# Side-chain swaps in a minibinder against TsaE

Target, the tRNA threonylcarbamoyladenosine biosynthesis protein TsaE from Desulfuromonas sp.: MKPLAFVSHSPEQTQHVGEALGRLCSGATVFLLEGDLGSGKTCLVQGIAKGLGVPSEVAVNSPTYTLMNLYRGRFEIAHFDLYRLASADELIELDFDSYLRGEGVTIVEWPGLVDQHRLKGLHLQLDYGEEENDRTFLLTALDASGEDLLTDLAETRKEY

Starting minibinder, 63 residues: MSKEERLKKDMELLIKVIEKYVEETGDEKSYDRSMKALYKAFDGRFESDDDDDENIIMFIKLD

Computed backbone of the complex, before any changes:
Amino acid sequence: MKPLAFVSHSPEQTQHVGEALGRLCSGATVFLLEGDLGSGKTCLVQGIAKGLGVPSEVAVNSPTYTLMNLYRGRFEIAHFDLYRLASADELIELDFDSYLRGEGVTIVEWPGLVDQHRLKGLHLQLDYGEEENDRTFLLTALDASGEDLLTDLAETRKEY
Amino acid sequence: MSKEERLKKDMELLIKVIEKYVEETGDEKSYDRSMKALYKAFDGRFESDDDDDENIIMFIKLD
Repeated sequence: MKPLAFVSHSPEQTQHVGEALGRLCSGATVFLLEGDLGSGKTCLVQGIAKGLGVPSEVAVNSPTYTLMNLYRGRFEIAHFDLYRLASADELIELDFDSYLRGEGVTIVEWPGLVDQHRLKGLHLQLDYGEEENDRTFLLTALDASGEDLLTDLAETRKEY
Repeated sequence: MSKEERLKKDMELLIKVIEKYVEETGDEKSYDRSMKALYKAFDGRFESDDDDDENIIMFIKLD
């Protein structure tokens, strides 16, 4: 599977890529967002939620303390932040696998404890660039549906 | 910063992404293919006279 890479120069550009990803979702999709604090994970989630049709008045923030937030757009969206989890056993208590196998969109920040095997969607590695607002992104498909999503994203011309 | 300087910085960042990807996967042939894709994508941007080029995100397929 061929990864996709790009540079974003602003939070607005990051949100626009997220919006494109959300608009391109046609079924159950998992987004694994890996990156250090401040790398743009939550900014990207805000874009994805917008592209999935979550109303602008709904606050989309990282659920660092609540572990999971639910939103509703064209799909149910389960937004996890696993930063504070110590072990995979806590994922079982959250019934986490049922969201990954469900019909909605699952977005996971800090996915280090997640077994990526047999998931449908994308892994996204976010890193800082050289300038203050620069971020690099490496998008890897987790399966064939993720490959289609990357192909569609790369063919989408966005004015950012 | 000029358009050319910004594009060169973006190329340098993406070269680092490619290098890290190749190092982690061990696929040395992917390096040459990815670098060709990178230079091809940026060649068109250096020739463009569009004032908004610095606001357009370039997606690079790593091979």

The site centres on the target's strand from Leu4 to Val7, with His9 and the acidic Glu130, Glu131 and Asp134 nearby, along with the helix carrying Leu153 and Ala154. The binder's first helix lays Leu13, Leu14 and Val17 across the target's strands, while its C-terminal tail runs beside the target's Pro3 to Phe6.

All structures and outcomes here are computed predictions, untested by experiment. Each step is compared with the parent, the best design so far.

## Step 1: I60T

Ile60, in the binder's tail, forms a backbone hydrogen bond with the target's Ala5. The swap ranks far worse and is dropped. The variant cannot be placed reliably on the target, so there are no new contacts to read. Threonine could make the same backbone bond, which suggests that the larger, nonpolar side chain helps position the tail.

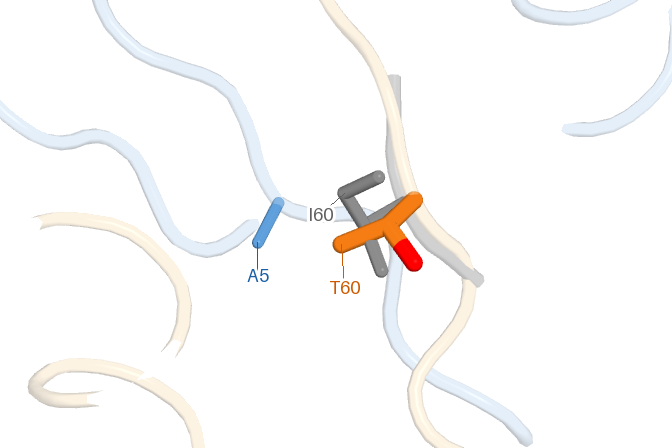
I60T beside the target's Ala5, with the old side chain gray, the new one orange and the target blue. Each close-up shows one of several predicted models, with close polar atoms joined by dashes; the text goes by what most predictions agree on, which may be fewer bonds.

## Step 2: K61R

The binder's Lys61 only grazes the target's Pro3, Leu4 and Ala154. Predicted affinity increases, and K61R joins the parent. Arg61 has no steady partner in this model. Elsewhere, binder Arg6 gains a hydrogen bond to target His9, and binder Leu62 leaves target Ala5. The local contacts do not explain the gain.

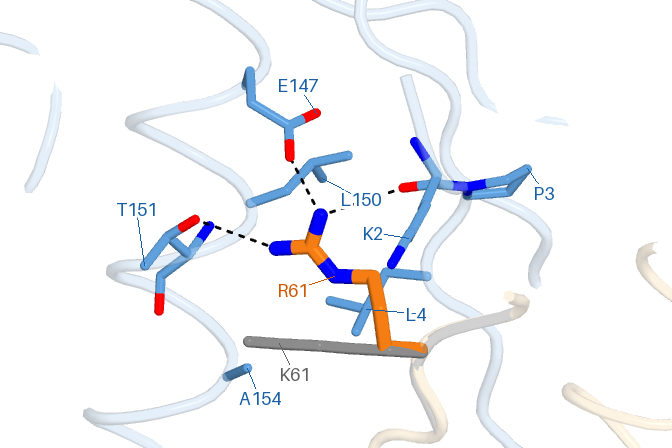
K61R with the target's Lys2, Pro3, Leu4, Glu147, Thr151 and Ala154.

## Step 3: R61G

Arg61 makes no lasting target contact in the parent. Glycine is predicted to impair binding severely, so arginine stays. Gly61 also lacks a partner, and the bond from binder Arg6 to target His9 disappears. Glycine's flexibility may loosen the tail.

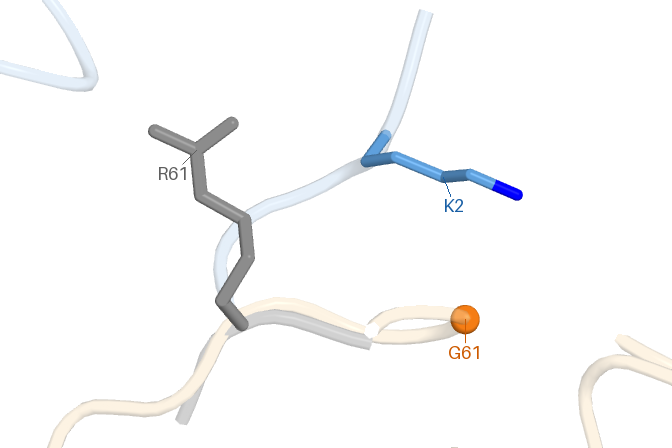
R61G near the target's Lys2, with the old binder laid onto the new pose.

## Step 4: R6T

In the binder's first helix, Arg6 rests against and hydrogen-bonds to the target's His9, and forms a salt bridge with its Asp134. The swap is predicted to be neutral and is not adopted. Thr6 still touches His9 but makes neither polar interaction, so these probably add little, as is common on water-exposed surfaces.

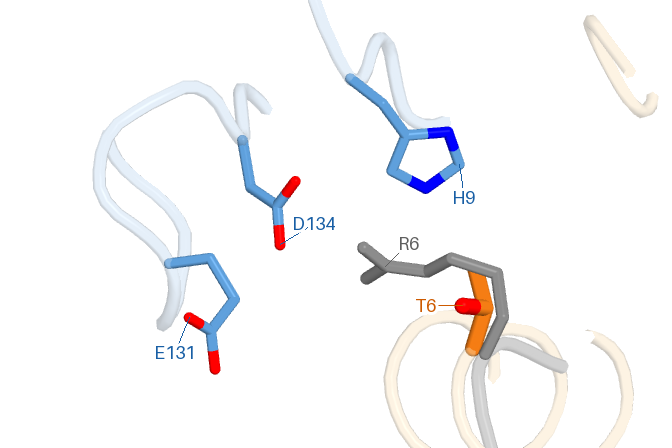
R6T with the target's His9, Glu131 and Asp134.

## Step 5: F59L

In this parent, Phe59 of the tail lightly touches the target's Leu4 and Ala5. The modelled interface deteriorates, and phenylalanine remains. Leu59 sits against target Ala5 and binder Met58 reaches target Leu150, while binder Asp10 loses its packing with target His9. The smaller, branched side chain may fit this surface less well than a flat ring.

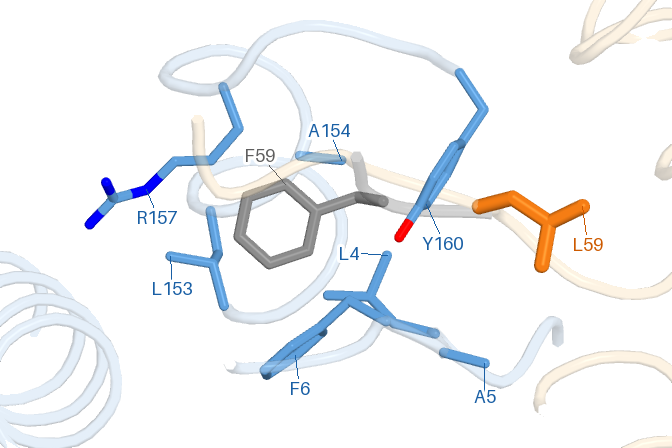
F59L among the target's Leu4, Ala5, Phe6, Leu153 and Ala154.

## Step 6: I60F

The binder's Ile60 pairs with the target's Ala5 through the backbone. With phenylalanine the design ranks worse and is set aside. Phe60 keeps that bond and adds packing against target Leu4, Phe6 and Tyr160, but binder Arg6 loses its hydrogen bond to target His9. Accommodating the ring may disturb the fit elsewhere.

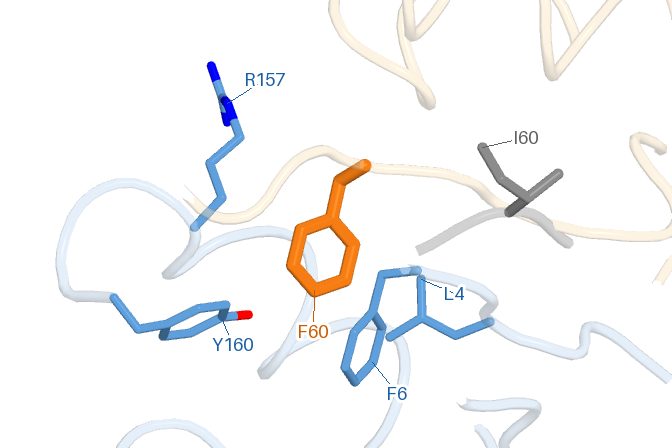
I60F with the target's Leu4, Phe6, Arg157 and Tyr160, the old binder overlaid on the new pose.

## Step 7: L13F + I57G + L62R

Binder Leu13 lies against the target's Val7, Gly129 and Thr136, while Ile57 and Leu62 in the tail have no stable contacts in this parent. The combination is predicted to be strongly deleterious and is discarded. No reliable pose emerges. Extra bulk on the helix, a floppier tail or the new charge could each be responsible.

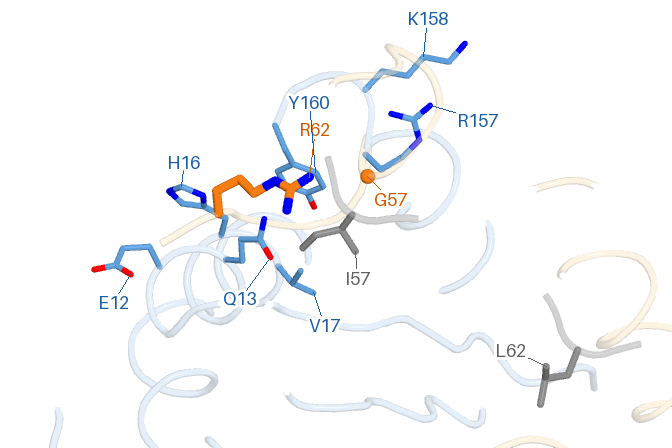
L62R and I57G laid onto the parent's pose, with target residues including Gln13, His16, Arg157 and Tyr160.

## Step 8: Y21F + R45E + I56V

Tyr21, in the binder's first helix, touches the target's Pro3. Arg45 in the second helix and Ile56 in the tail have no regular partners. Predicted affinity decreases, leaving the parent unchanged.

Phe21 contacts target Pro3 and Leu138, Glu45 forms a salt bridge with target Arg157, and Val56 brushes the target's C-terminal end. Binder Met1 and Asp10, however, lose their packing with target Glu131 and His9, respectively. These losses may outweigh the gains, but no single swap can be blamed.

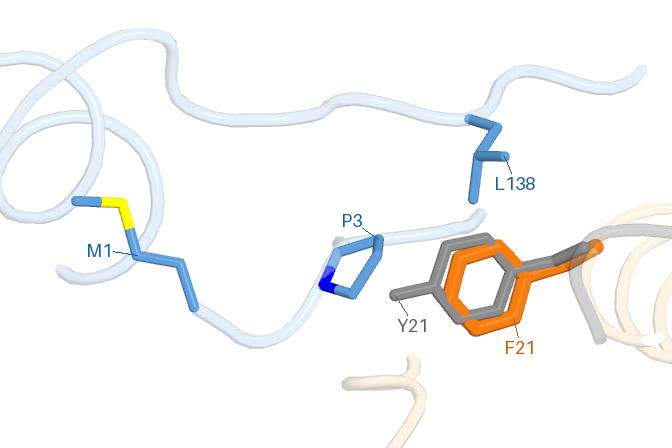
Y21F beside the target's Met1, Pro3 and Leu138.

## Step 9: M58Q

Met58 of the tail makes only glancing contact with the target's Ala5. Glutamine is predicted to improve binding and is carried forward. Gln58 skims target Ala5 and Phe6, and binder Asp10 no longer sits close to the like-charged target Asp134. Reduced repulsion may help, and a polar side chain may suit a position so little engaged with the target.

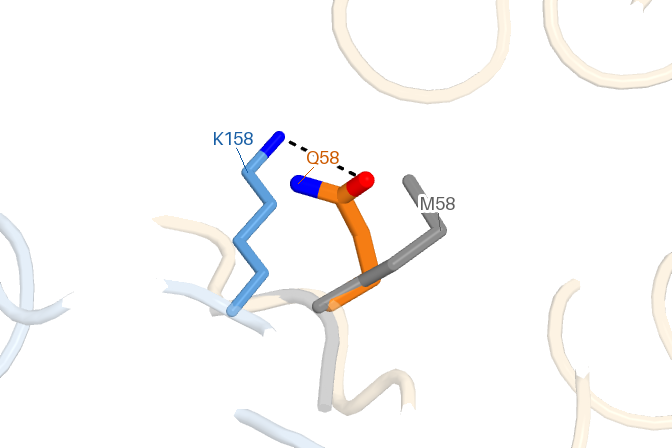
M58Q near the target's Lys158.

## Step 10: K8E + I15T + E54P

Lys8 and Ile15 in the binder's first helix do not engage the target, and Glu54 in the tail just reaches the target's Gln13. The variant ranks better and becomes the parent. Glu8 and Thr15 remain without partners, and Pro54 grazes target His9. The contacts offer little explanation, though proline may restrict the tail's movement.

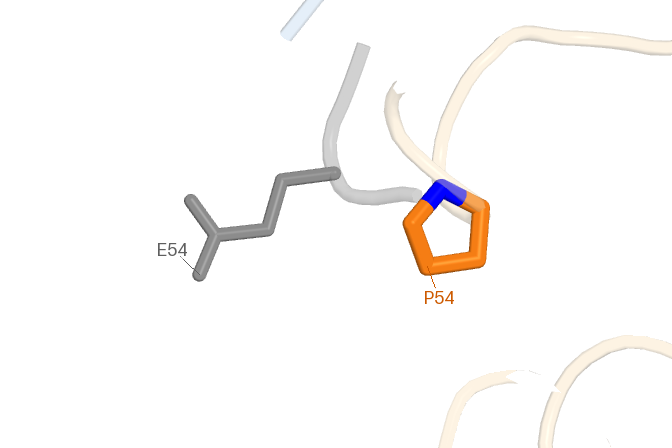
E54P with the old binder laid onto the new pose and no target residue close enough to draw.

## Step 11: R33P

Arg33 sits in the binder's second helix, with no persistent target contact. The modelled interface deteriorates sharply, and the swap is rejected. Pro33 has no partner either. Binder Pro54 gains a backbone hydrogen bond to target Gln13, but binder Lys9 and Asp10 lose packing with target Glu131 and His9. Proline cannot donate a helical hydrogen bond, so it probably distorts the fold supporting the interface.

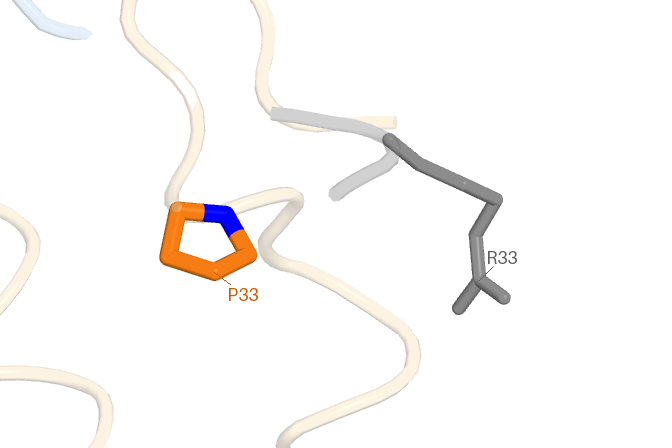
R33P with the old binder overlaid on the new pose and no target residue within drawing range.

## Step 12: P54E

The binder's Pro54 lightly touches the target's His9, and this swap restores the starting residue. The reversion ranks worse, so proline stays. Glu54 makes the same faint contact, pointing to backbone stiffness or charge as the difference. This isolates a contribution from Pro54, while the value of K8E and I15T remains unknown.

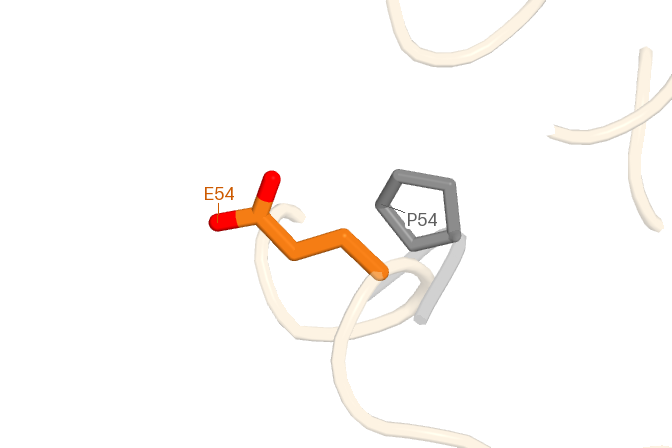
P54E, with no target residue near enough to show.

## Step 13: F59D

Binder Phe59 now nestles among the target's Leu4, Phe6, Leu153 and Ala154. Predicted affinity decreases greatly with aspartate, and the parent stands. Asp59 still touches Leu4 and Phe6 and forms a salt bridge with target Arg157, but leaves Leu153 and Ala154. Binder Arg61 also loses a hydrogen bond to target Thr151. A salt bridge seems a poor substitute for filling this hydrophobic patch.

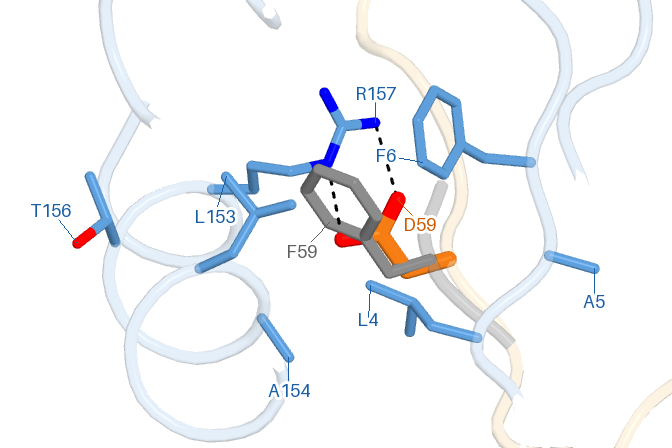
F59D among the target's Leu4, Phe6, Leu153, Ala154 and Arg157.

## Step 14: D27A + I57N + F59A

Asp27, in a binder loop, has no target partner. Binder Ile57 lies against target Phe6 and Gln13, and Phe59 occupies the hydrophobic patch. Together the swaps rank far worse and are not kept.

Ala27 stays unengaged, Asn57 merely brushes target Arg157, and Ala59 retains only target Leu4 and Phe6. Hydrogen bonds from binder Asn55 to target Gln13 and from binder Arg61 to target Thr151 vanish. Lost hydrophobic bulk is a likely cause, though the effects cannot be separated.

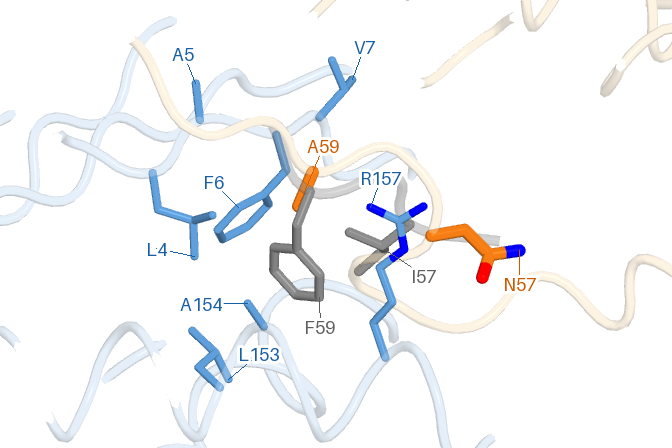
F59A and I57N with the target's Leu4, Phe6, Leu153, Ala154 and Arg157.

## Step 15: F59W

The parent's Phe59 links the target's strand at Leu4 and Phe6 to its helix at Leu153 and Ala154. Tryptophan is predicted to be highly deleterious and is dropped. Trp59 only skims target Leu4 and Ala5, and binder Arg61 loses its bonds to target Glu147 and Thr151. The double ring appears too large for the space.

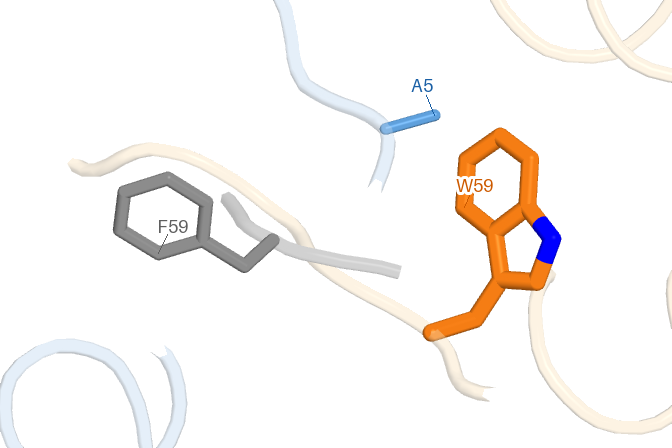
F59W beside the target's Ala5, with the old binder laid onto the new pose.

## Step 16: R6L + K9V + L62Y

Binder Arg6 engages target His9 and Asp134, and binder Lys9 forms salt bridges with target Glu130 and Glu131. Leu62 in the tail touches target Pro3 and Leu138 and pairs with the Pro3 backbone. The set is predicted to impair binding heavily, so the parent is retained.

The variant has no dependable pose. Since Arg6 tolerates threonine, the loss of Lys9's charge or crowding by Tyr62 seems the likelier cause, but neither is tested alone.

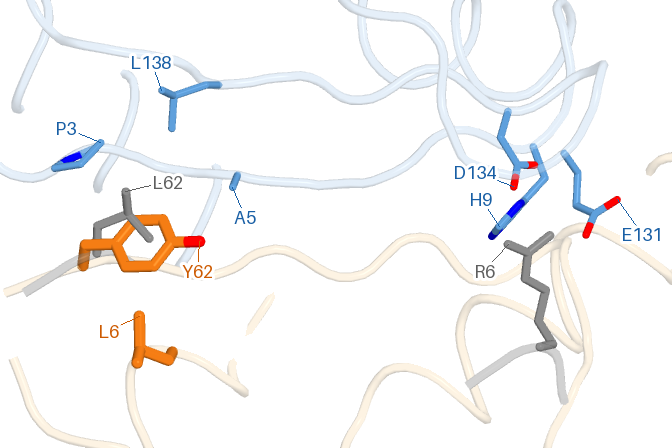
L62Y and R6L with the target's Pro3, His9, Glu131, Asp134 and Leu138.

## Step 17: D63T

Asp63, at the binder's C terminus, makes marginal contact with the target's Lys2. The variant ranks far worse and is not adopted. The pose shifts: Thr63 hydrogen-bonds to target Gln13 and Tyr160 and touches target Glu159, while binder Ile57 moves from target Phe6 to Pro3 and Ala5. Aspartate's charge may help orient the tail despite its scant contact.

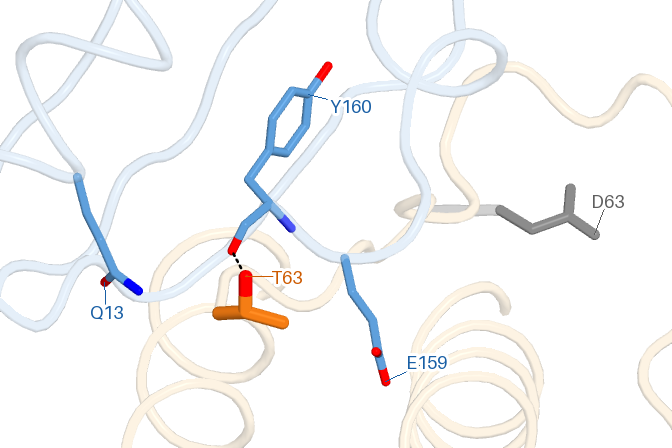
D63T with the target's Gln13, Glu159 and Tyr160, the old binder overlaid on the new pose.

## The resulting design

The best design comes from step 10, carries K8E + I15T + E54P + M58Q + K61R, and ranks far better than the start, with a confidently predicted interface.

Its sequence: MSKEERLEKDMELLTKVIEKYVEETGDEKSYDRSMKALYKAFDGRFESDDDDDPNIIQFIRLD

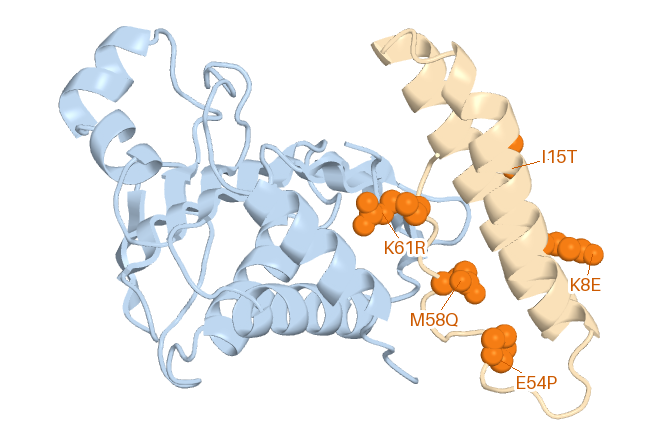
The final complex, with the target pale blue, the binder pale orange and side chains that differ from the start as orange spheres.

## What this target wants from a binder

The predictions favor a tail whose backbone pairs with the target's Ala5 and Pro3 through binder Ile60 and Leu62. At binder position 59 they favor phenylalanine, which fills the patch of target Leu4, Phe6, Leu153 and Ala154 and outranks leucine, aspartate and tryptophan. At 60, isoleucine outranks threonine and phenylalanine. Around these, the preferred residues are proline at 54, glutamine at 58, aspartate at 63 and arginine at 61, which reaches target Glu147 and Thr151 in the final model.

On the binder's first helix, the favored design keeps nonpolar Leu13, Leu14 and Val17 against the target's strands, Asp10 beside target His9, and a positive Lys9 by target Glu130 and Glu131, although none is varied alone. Binder position 6 tolerates threonine.

The predictions disfavor glycine at 61, proline within the second helix, and changes of size or polarity at 59 and 60, even when they bring new contacts.